# Fitting an antibody to an ArnR1-like winged helix domain

How do you bind a helical surface where greasy side chains sit right beside charged ones? Covering the hydrophobic groups is favorable, but every polar group buried along with them loses its water and needs a new partner. That is the problem posed by this site on the ArnR1-like winged helix-turn-helix domain-containing protein from Candidatus Marsarchaeota.

Target sequence: MRDSVLSKLLTTHTTKRYRRSLLEIRMSILQAVYEGAELPTQIMFKANLSWNALQEHLSYLMYLGLVDEKNVRGHKRYTITERALRVLAVYDDLTREILGVDEKNRLL

Starting antibody Fv: VH: EVQLVESGGGLVQPGGSLRLSCAASGYSISSNWIHWVRQAPGKGLEWIGGIDPSDGDTIFSPKFKGRFTISADTSKNTAYLQMNSLRAEDTAVYYCARDTVIKPFAYWGQGTLVTVSS VL: DIQMTQSPSSLSASVGDRVTITCRASSSVSRLFLHWYQQKPGKAPKLLIYSSDRLQSGVPSRFSGSRSGTDFTLTISSLQPEDFATYYCQQSKSGYTFGQGTKVEIK

Computed backbone of the complex, before any changes:
Amino acid sequence: MRDSVLSKLLTTHTTKRYRRSLLEIRMSILQAVYEGAELPTQIMFKANLSWNALQEHLSYLMYLGLVDEKNVRGHKRYTITERALRVLAVYDDLTREILGVDEKNRLL
Amino acid sequence: EVQLVESGGGLVQPGGSLRLSCAASGYSISSNWIHWVRQAPGKGLEWIGGIDPSDGDTIFSPKFKGRFTISADTSKNTAYLQMNSLRAEDTAVYYCARDTVIKPFAYWGQGTLVTVSS
Amino acid sequence: DIQMTQSPSSLSASVGDRVTITCRASSSVSRLFLHWYQQKPGKAPKLLIYSSDRLQSGVPSRFSGSRSGTDFTLTISSLQPEDFATYYCQQSKSGYTFGQGTKVEIK
Repeated sequence: MRDSVLSKLLTTHTTKRYRRSLLEIRMSILQAVYEGAELPTQIMFKANLSWNALQEHLSYLMYLGLVDEKNVRGHKRYTITERALRVLAVYDDLTREILGVDEKNRLL
Repeated sequence: EVQLVESGGGLVQPGGSLRLSCAASGYSISSNWIHWVRQAPGKGLEWIGGIDPSDGDTIFSPKFKGRFTISADTSKNTAYLQMNSLRAEDTAVYYCARDTVIKPFAYWGQGTLVTVSS
Repeated sequence: DIQMTQSPSSLSASVGDRVTITCRASSSVSRLFLHWYQQKPGKAPKLLIYSSDRLQSGVPSRFSGSRSGTDFTLTISSLQPEDFATYYCQQSKSGYTFGQGTKVEIK
């Protein structure tokens, strides 16, 4: 367990709560959809996002061509594109290089 | 229920042409790439190429580029494989498959047999 | 242009045996782009494992996949009579390339 004094000091000293970076948030959305979350509520739960935050990120991810939206029986559903799958593959390789190789212990 | 059904196979003489059809039901073909894969008797699987029916973009295995063409008609929910100047080595079962991005070739048709023989 | 080499090309095993099939890529392939198919005689192939280690719906848990470097492995932990089939790996990183197949015969 890594519970460093430095990590605690940074959190307390800055008076700001540490937040996931924009990259981390958007990758967690892509990962959630890759893992089978199709509905906004499922994505919110897996990616730990509010409704408003999710909608903002989904709009931009759709603009980037990373996520597609469909209406299925009155509900919006989301799928990742092939471009997003390639982004996920690069991110997975990067993460394994920097943070270690074990999906069970991923920091993201 | 998603289904893919190939048709148009049969006996053809060397030098002949044949157009295979892949009729999709249970979804719109514009949603995903459709690919063609063949298998000669007693041999392995060989990817031919694919099409994105939404914009007509195609990709081909280098072996088949220029020999075969792939097209789609979204109004008929059908993809096509046009084979020209057929040779005996083109004898195979031809499958179409739906690429769902995360799961390549998650859905396959039953295949259609093409026999090239004089 | 990525070539996939499977080994062995065929094997015979008894019901209950652990079976391992290896697929090696000629260049680096992310674990997300390697997939396994099962094909029984006279039938279309069926997706078995996608993204190296994720089981397709309805696939028994005795099937598993893993990656080590450029080597990908399909394992059947306890071979059953219905597992008589030919198994293919496939890369989807650059085009689609199948391995040559591994025929599994049950004694």

Binder residues are marked HC (heavy chain) or LC (light chain), and unmarked residues belong to the target. Numbering runs sequentially along each chain and follows no antibody scheme. Each variant is compared with the parent sequence, meaning the best design so far. All structures here are computed, so every effect on binding is a prediction rather than a measurement.

## HC I102->F

HC I102, in CDR-H3, rests against the target's Y34 and I80. Does HC I102->F compromise binding relative to the parent sequence?

Prediction: Yes, severely.

The variant has no reliable modeled placement on the target. Phenylalanine is also hydrophobic, so the likely trouble is shape: a broad, rigid ring may not fit where a branched chain does. Isoleucine stays.

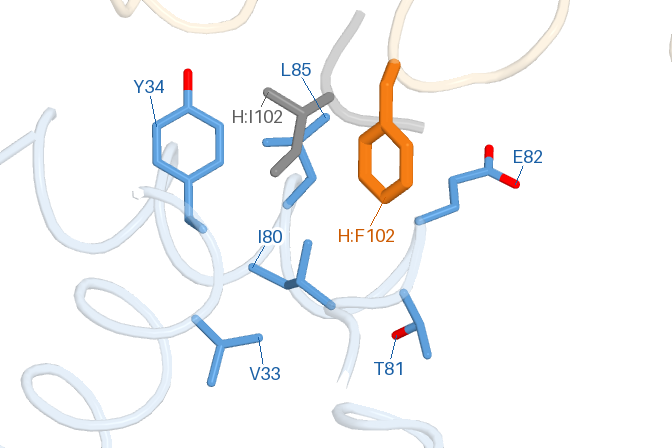
HC I102->F near Y34, I80 and L85, with the old side chain in gray, the new one in orange and target residues in blue. In every panel, a dashed line is a polar contact in that particular model; some don't hold up in repeat predictions, and the text doesn't count them.

## LC R54->K

LC R54, in CDR-L2, lies against Y34 and hydrogen bonds to it. Were the binder to carry LC R54->K, how would it fare?

Prediction: Likely on par with the parent sequence.

Lysine still leans on Y34 but gives up the hydrogen bond, which suggests that this bond contributes little. With nothing gained, the parent sequence keeps arginine.

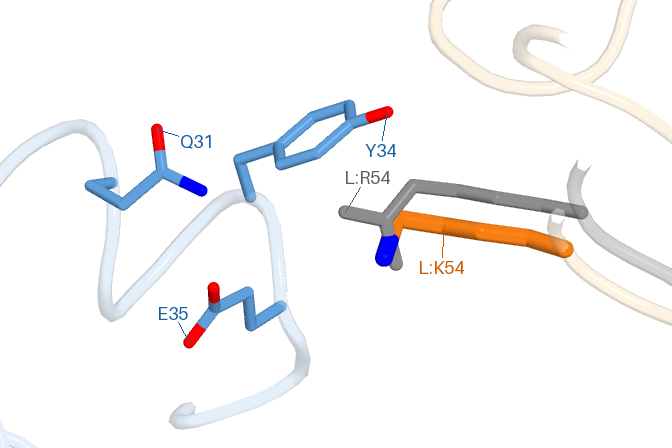
LC R54->K beside the target's Q31, Y34 and E35.

## LC S30->R

LC S30, in CDR-L1, only grazes A89 and D93. Does LC S30->R reduce binding to the target?

Prediction: Yes, it reduces it sharply.

Arginine near an aspartate looks attractive, yet no dependable binding arrangement emerges. The side chain may be too long to use its charge so close to the helix. The replacement is dropped.

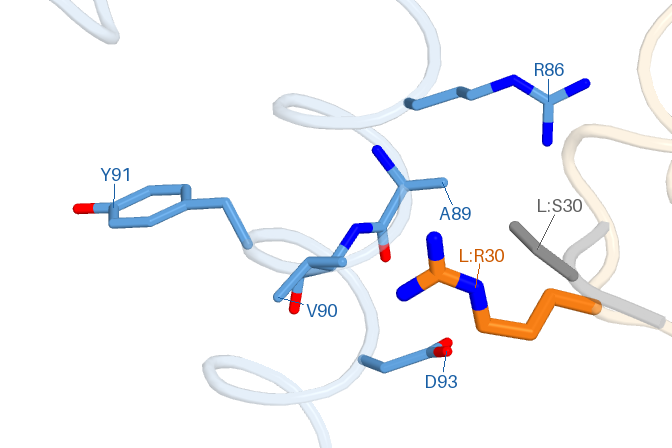
LC S30->R laid onto the parent's pose, near the target's R86, A89 and D93.

## HC P104->I

HC P104 sits in CDR-H3 and makes no consistent contact with the target. Is the HC P104->I variant going to bind worse?

Prediction: Yes, much worse.

The modeled complex becomes uncertain, and direct contacts do not explain why. Proline restricts the backbone, so it may hold the loop in a shape that presents HC V101 and HC I102 to the target. It stays in place.

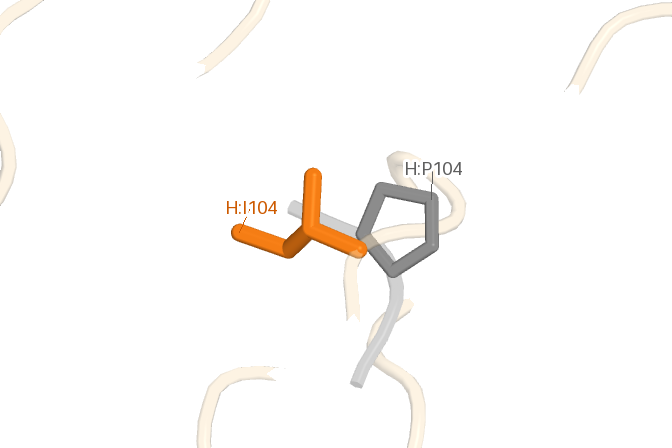
HC P104->I, with no target residue close enough to be drawn.

## LC R31->P

LC R31, in CDR-L1, forms a salt bridge with D92. It also touches R96 and sits near the like charges of both R96 and R106. Rank LC R31->P against the parent sequence: which binds more strongly?

Prediction: The parent sequence, by a wide margin.

The variant finds no well-defined position on the target. Proline removes any repulsion, but it cannot form the salt bridge and may also distort the loop. This replacement cannot separate those costs, and arginine is retained.

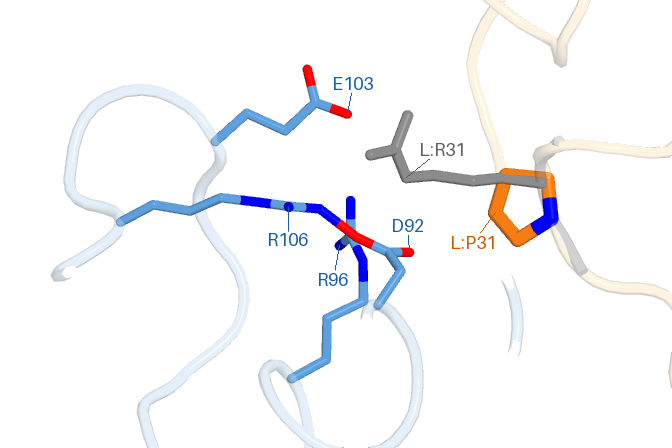
LC R31->P laid onto the parent's pose, near the target's D92, R96 and R106.

## LC S30->N

The serine at LC position 30 makes only glancing contact with A89 and D93. Does LC S30->N improve binding to the target?

Prediction: Yes.

Asparagine settles against A89 and hydrogen bonds to its backbone, as well as to D92 and D93. Elsewhere, LC R31 stops resting on R96, and the framework residue LC R67 comes near that same positive charge. The amide probably reaches polar partners that serine cannot, without the bulk of arginine. This variant becomes the parent sequence.

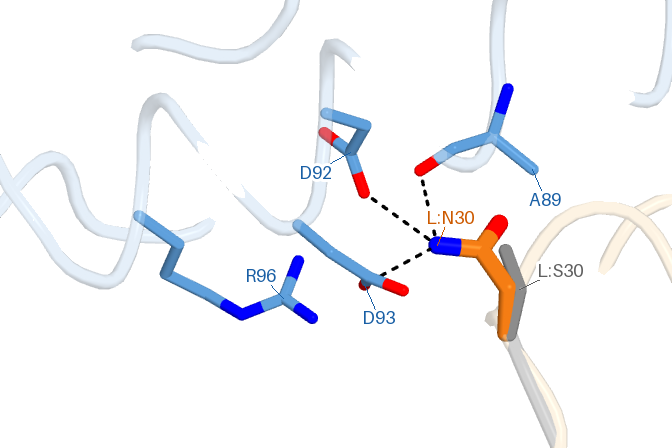
LC S30->N with the target's A89, D92, D93 and R96.

## HC I102->F alongside LC N30

In the updated parent sequence, HC I102 still nestles against Y34 and I80. Does HC I102->F compromise binding in this background?

Prediction: Yes, and again severely.

As before, the binder cannot be placed with confidence. Seeing this in both backgrounds strengthens the inference that the spot suits isoleucine's shape better than a ring. The replacement is discarded.

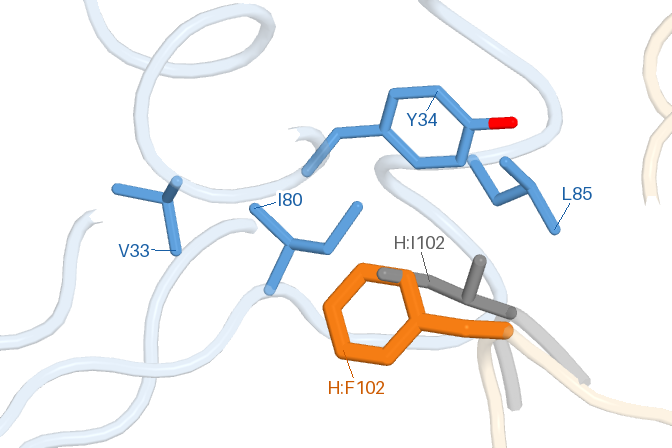
HC I102->F among the target's V33, Y34, I80 and L85.

## HC V101->A

HC V101, in CDR-H3, presses against E82. Were the binder to carry HC V101->A, how would it fare?

Prediction: Likely worse than the parent sequence.

Alanine merely brushes E82 and L85, while LC R31 is no longer close to R106. Even a charged residue like glutamate has a hydrocarbon stretch to pack against, and alanine is probably too short to cover it. Valine stays.

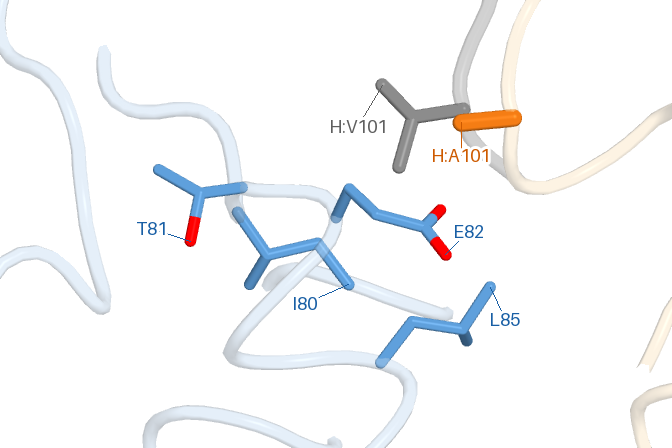
HC V101->A near the target's I80, E82 and L85.

## LC S51->F

LC S51, in CDR-L2, hydrogen bonds to Y34. Does LC S51->F reduce binding to the target?

Prediction: Yes, greatly.

No convincing complex emerges. Aromatic rings can stack, but only given room, and phenylalanine likely crowds Y34 while also lacking serine's hydroxyl. The parent sequence is unchanged.

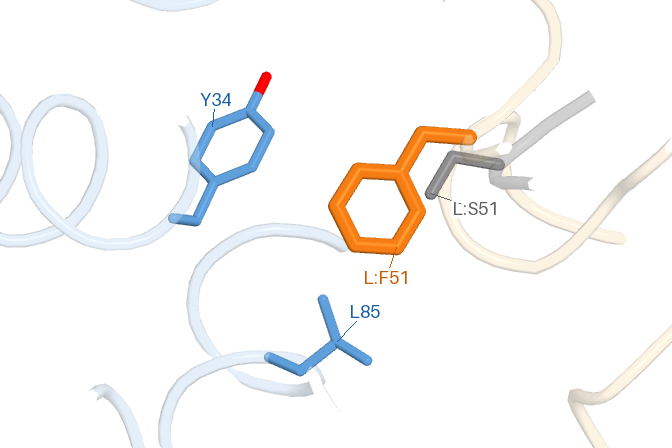
LC S51->F beside the target's Y34 and L85.

## HC V101->K

HC V101 offers a small hydrophobic surface to the acidic E82. Is the HC V101->K variant going to bind the target worse?

Prediction: Yes, far worse.

Lysine only skims E82 and L85, and no salt bridge appears. Together with the alanine result, this suggests that compact packing matters more here than an opposite charge. Valine is kept.

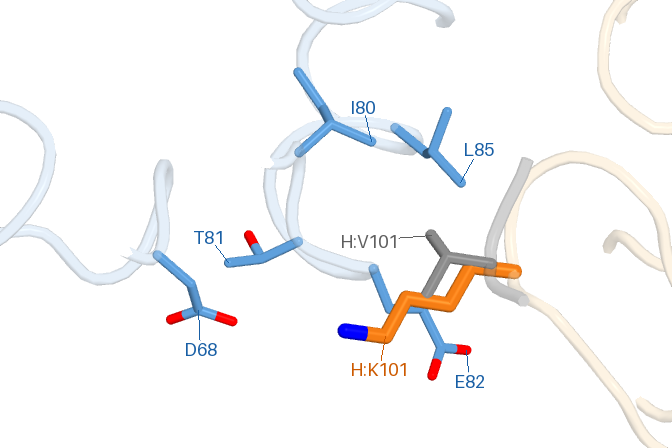
HC V101->K with the target's D68, I80, E82 and L85.

## LC S51->D

LC S51 is a small, neutral hydrogen-bond partner for Y34. Rank LC S51->D against the parent sequence: which binds more strongly?

Prediction: The parent sequence binds more strongly.

Aspartate keeps a hydrogen bond to Y34 and adds close contact with it, and LC S92 gains a backbone hydrogen bond to R86. The contacts alone therefore do not explain the loss. One possibility is that stripping water from a carboxylate costs more than these interactions repay. Serine remains.

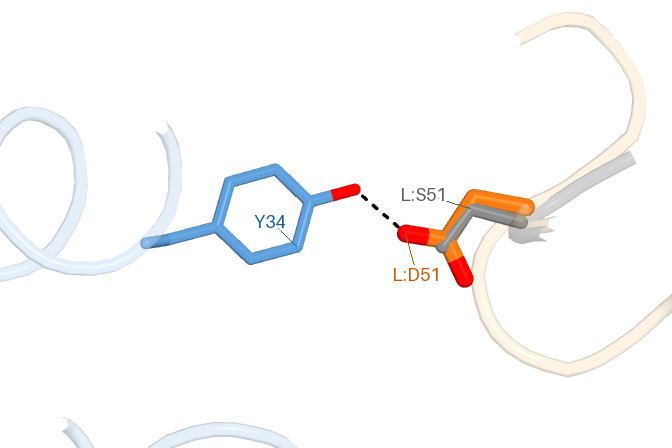
LC S51->D next to the target's Y34.

## LC F33->L

LC F33, in CDR-L1, spreads across L85, R86 and A89. Does LC F33->L improve binding to the target?

Prediction: No, it makes binding worse.

Leucine reaches L85 and A89 but loses R86, and HC V101 no longer sits snugly on E82. The flat ring seems to cover this stretch of helix in a way that a smaller aliphatic chain cannot. Phenylalanine stays.

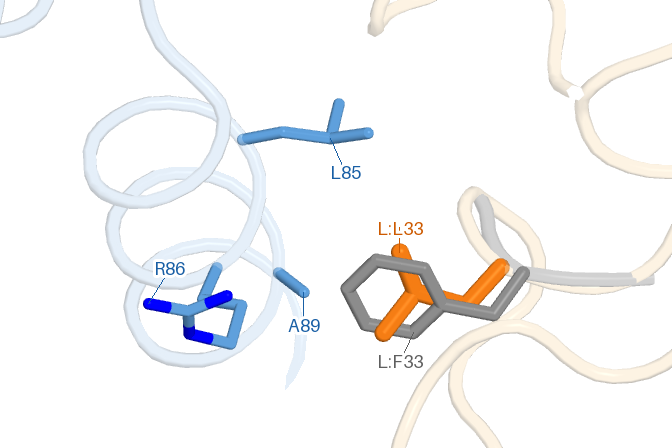
LC F33->L with the target's L85, R86 and A89.

## LC F33->I

The ring of LC F33 meets the target helix at L85, R86 and A89. Does LC F33->I compromise binding relative to the parent sequence?

Prediction: Yes, drastically.

This variant has no trustworthy bound arrangement. Like leucine, isoleucine lacks the ring's reach, and its branch next to the backbone may also disturb the loop. It is not carried forward.

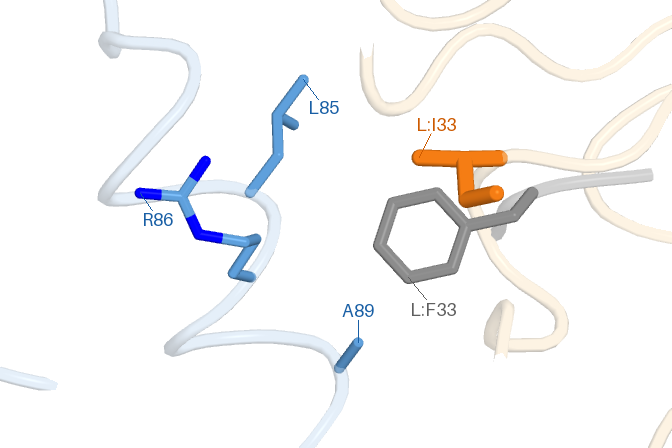
LC F33->I near the target's L85, R86 and A89.

## LC L32->E

LC L32, in CDR-L1, touches Y34, L88 and A89 in the parent sequence. Were the binder to carry LC L32->E, how would it fare?

Prediction: Likely far worse than the parent sequence.

The binder's position on the target becomes unclear. A plausible cause is that glutamate brings a charge onto a largely hydrophobic patch, with the acidic E103 nearby. The replacement is set aside.

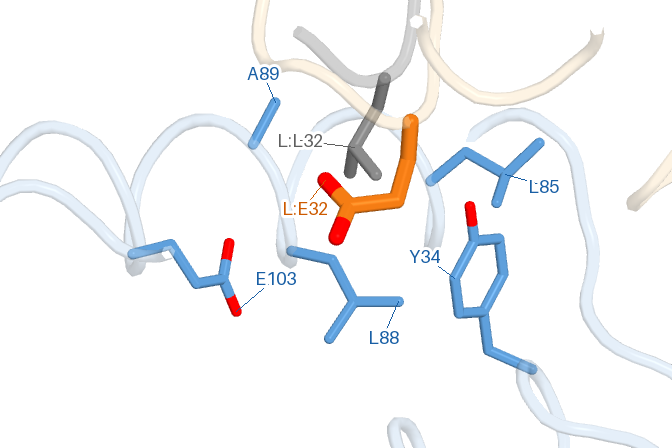
LC L32->E among the target's Y34, L85, L88, A89 and E103.

## LC S51->K

LC S51 meets the target through its hydrogen bond to Y34. Does LC S51->K reduce binding?

Prediction: Yes, by a large amount.

No clear binding mode is found. Aromatic, acidic and basic replacements all fall short here, and the shortest, aspartate, does the least harm. That pattern points to a tight space suited to a small, neutral side chain, and serine is retained.

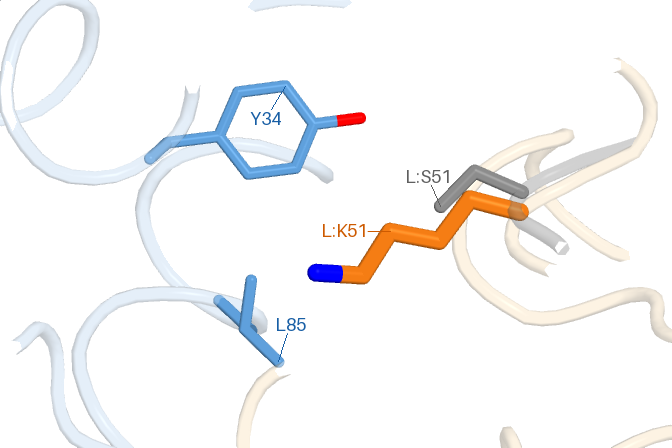
LC S51->K beside the target's Y34 and L85.

## LC L32->Y

LC L32 makes nonpolar contact with Y34, L88 and A89. Is the LC L32->Y variant going to bind the target worse?

Prediction: No, better.

Tyrosine keeps those contacts, extends to L85 and D92, and hydrogen bonds to Q31. Meanwhile, LC R67 comes to rest against N105 and is no longer near R96, and LC R31 is no longer near R106. The ring probably covers the hydrophobic patch more fully while its hydroxyl finds a partner at the edge. Reduced repulsion may help too. This replacement is kept.

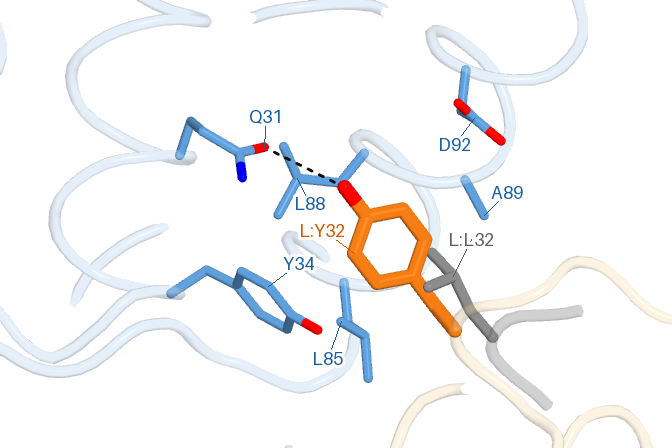
LC L32->Y with the target's Q31, Y34, L85, L88, A89 and D92.

## LC S30->N/L32->Y

The best design overall carries LC S30->N/L32->Y and an unchanged heavy chain. It is predicted to bind far better than the starting design, although confidence in its modeled interface is only moderate.

Final sequence: VH: EVQLVESGGGLVQPGGSLRLSCAASGYSISSNWIHWVRQAPGKGLEWIGGIDPSDGDTIFSPKFKGRFTISADTSKNTAYLQMNSLRAEDTAVYYCARDTVIKPFAYWGQGTLVTVSS VL: DIQMTQSPSSLSASVGDRVTITCRASSSVNRYFLHWYQQKPGKAPKLLIYSSDRLQSGVPSRFSGSRSGTDFTLTISSLQPEDFATYYCQQSKSGYTFGQGTKVEIK

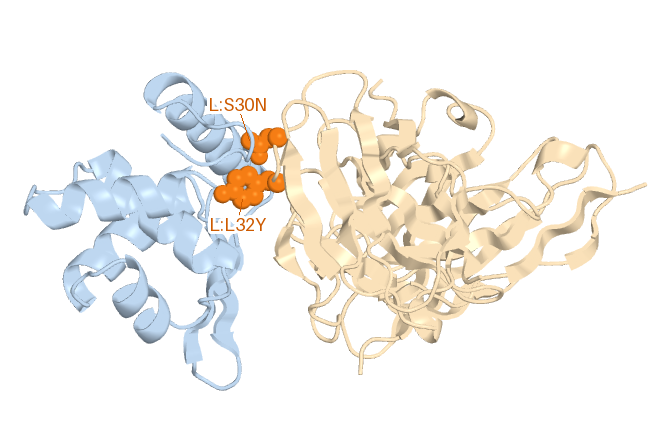
The whole final complex, with the target in pale blue, the binder in pale orange and the side chains of LC S30->N/L32->Y as orange spheres.

## What this target wants from a binder

The predictions favor a CDR-L1 that covers the hydrophobic face formed by L85, L88 and A89 and pairs with its polar rim. That means aromatic rings at LC Y32 and LC F33, a short amide at LC N30 for D92 and D93, and LC R31 kept for its salt bridge with D92.

Around Y34, I80 and E82, they favor compact side chains: branched hydrophobics at HC V101 and HC I102, and a small hydroxyl at LC S51. HC P104 appears worth keeping, perhaps for loop shape, whereas LC R54 tolerates lysine.

They disfavor extra bulk at HC I102 or LC S51, smaller side chains at HC V101 or LC F33, proline in place of LC R31, and an acid on the hydrophobic patch. Nor is a nearby target acid reason enough to add a long, positive side chain, as LC S30->R and HC V101->K suggest. The predicted gains come from neutral residues that both fit closely and form hydrogen bonds.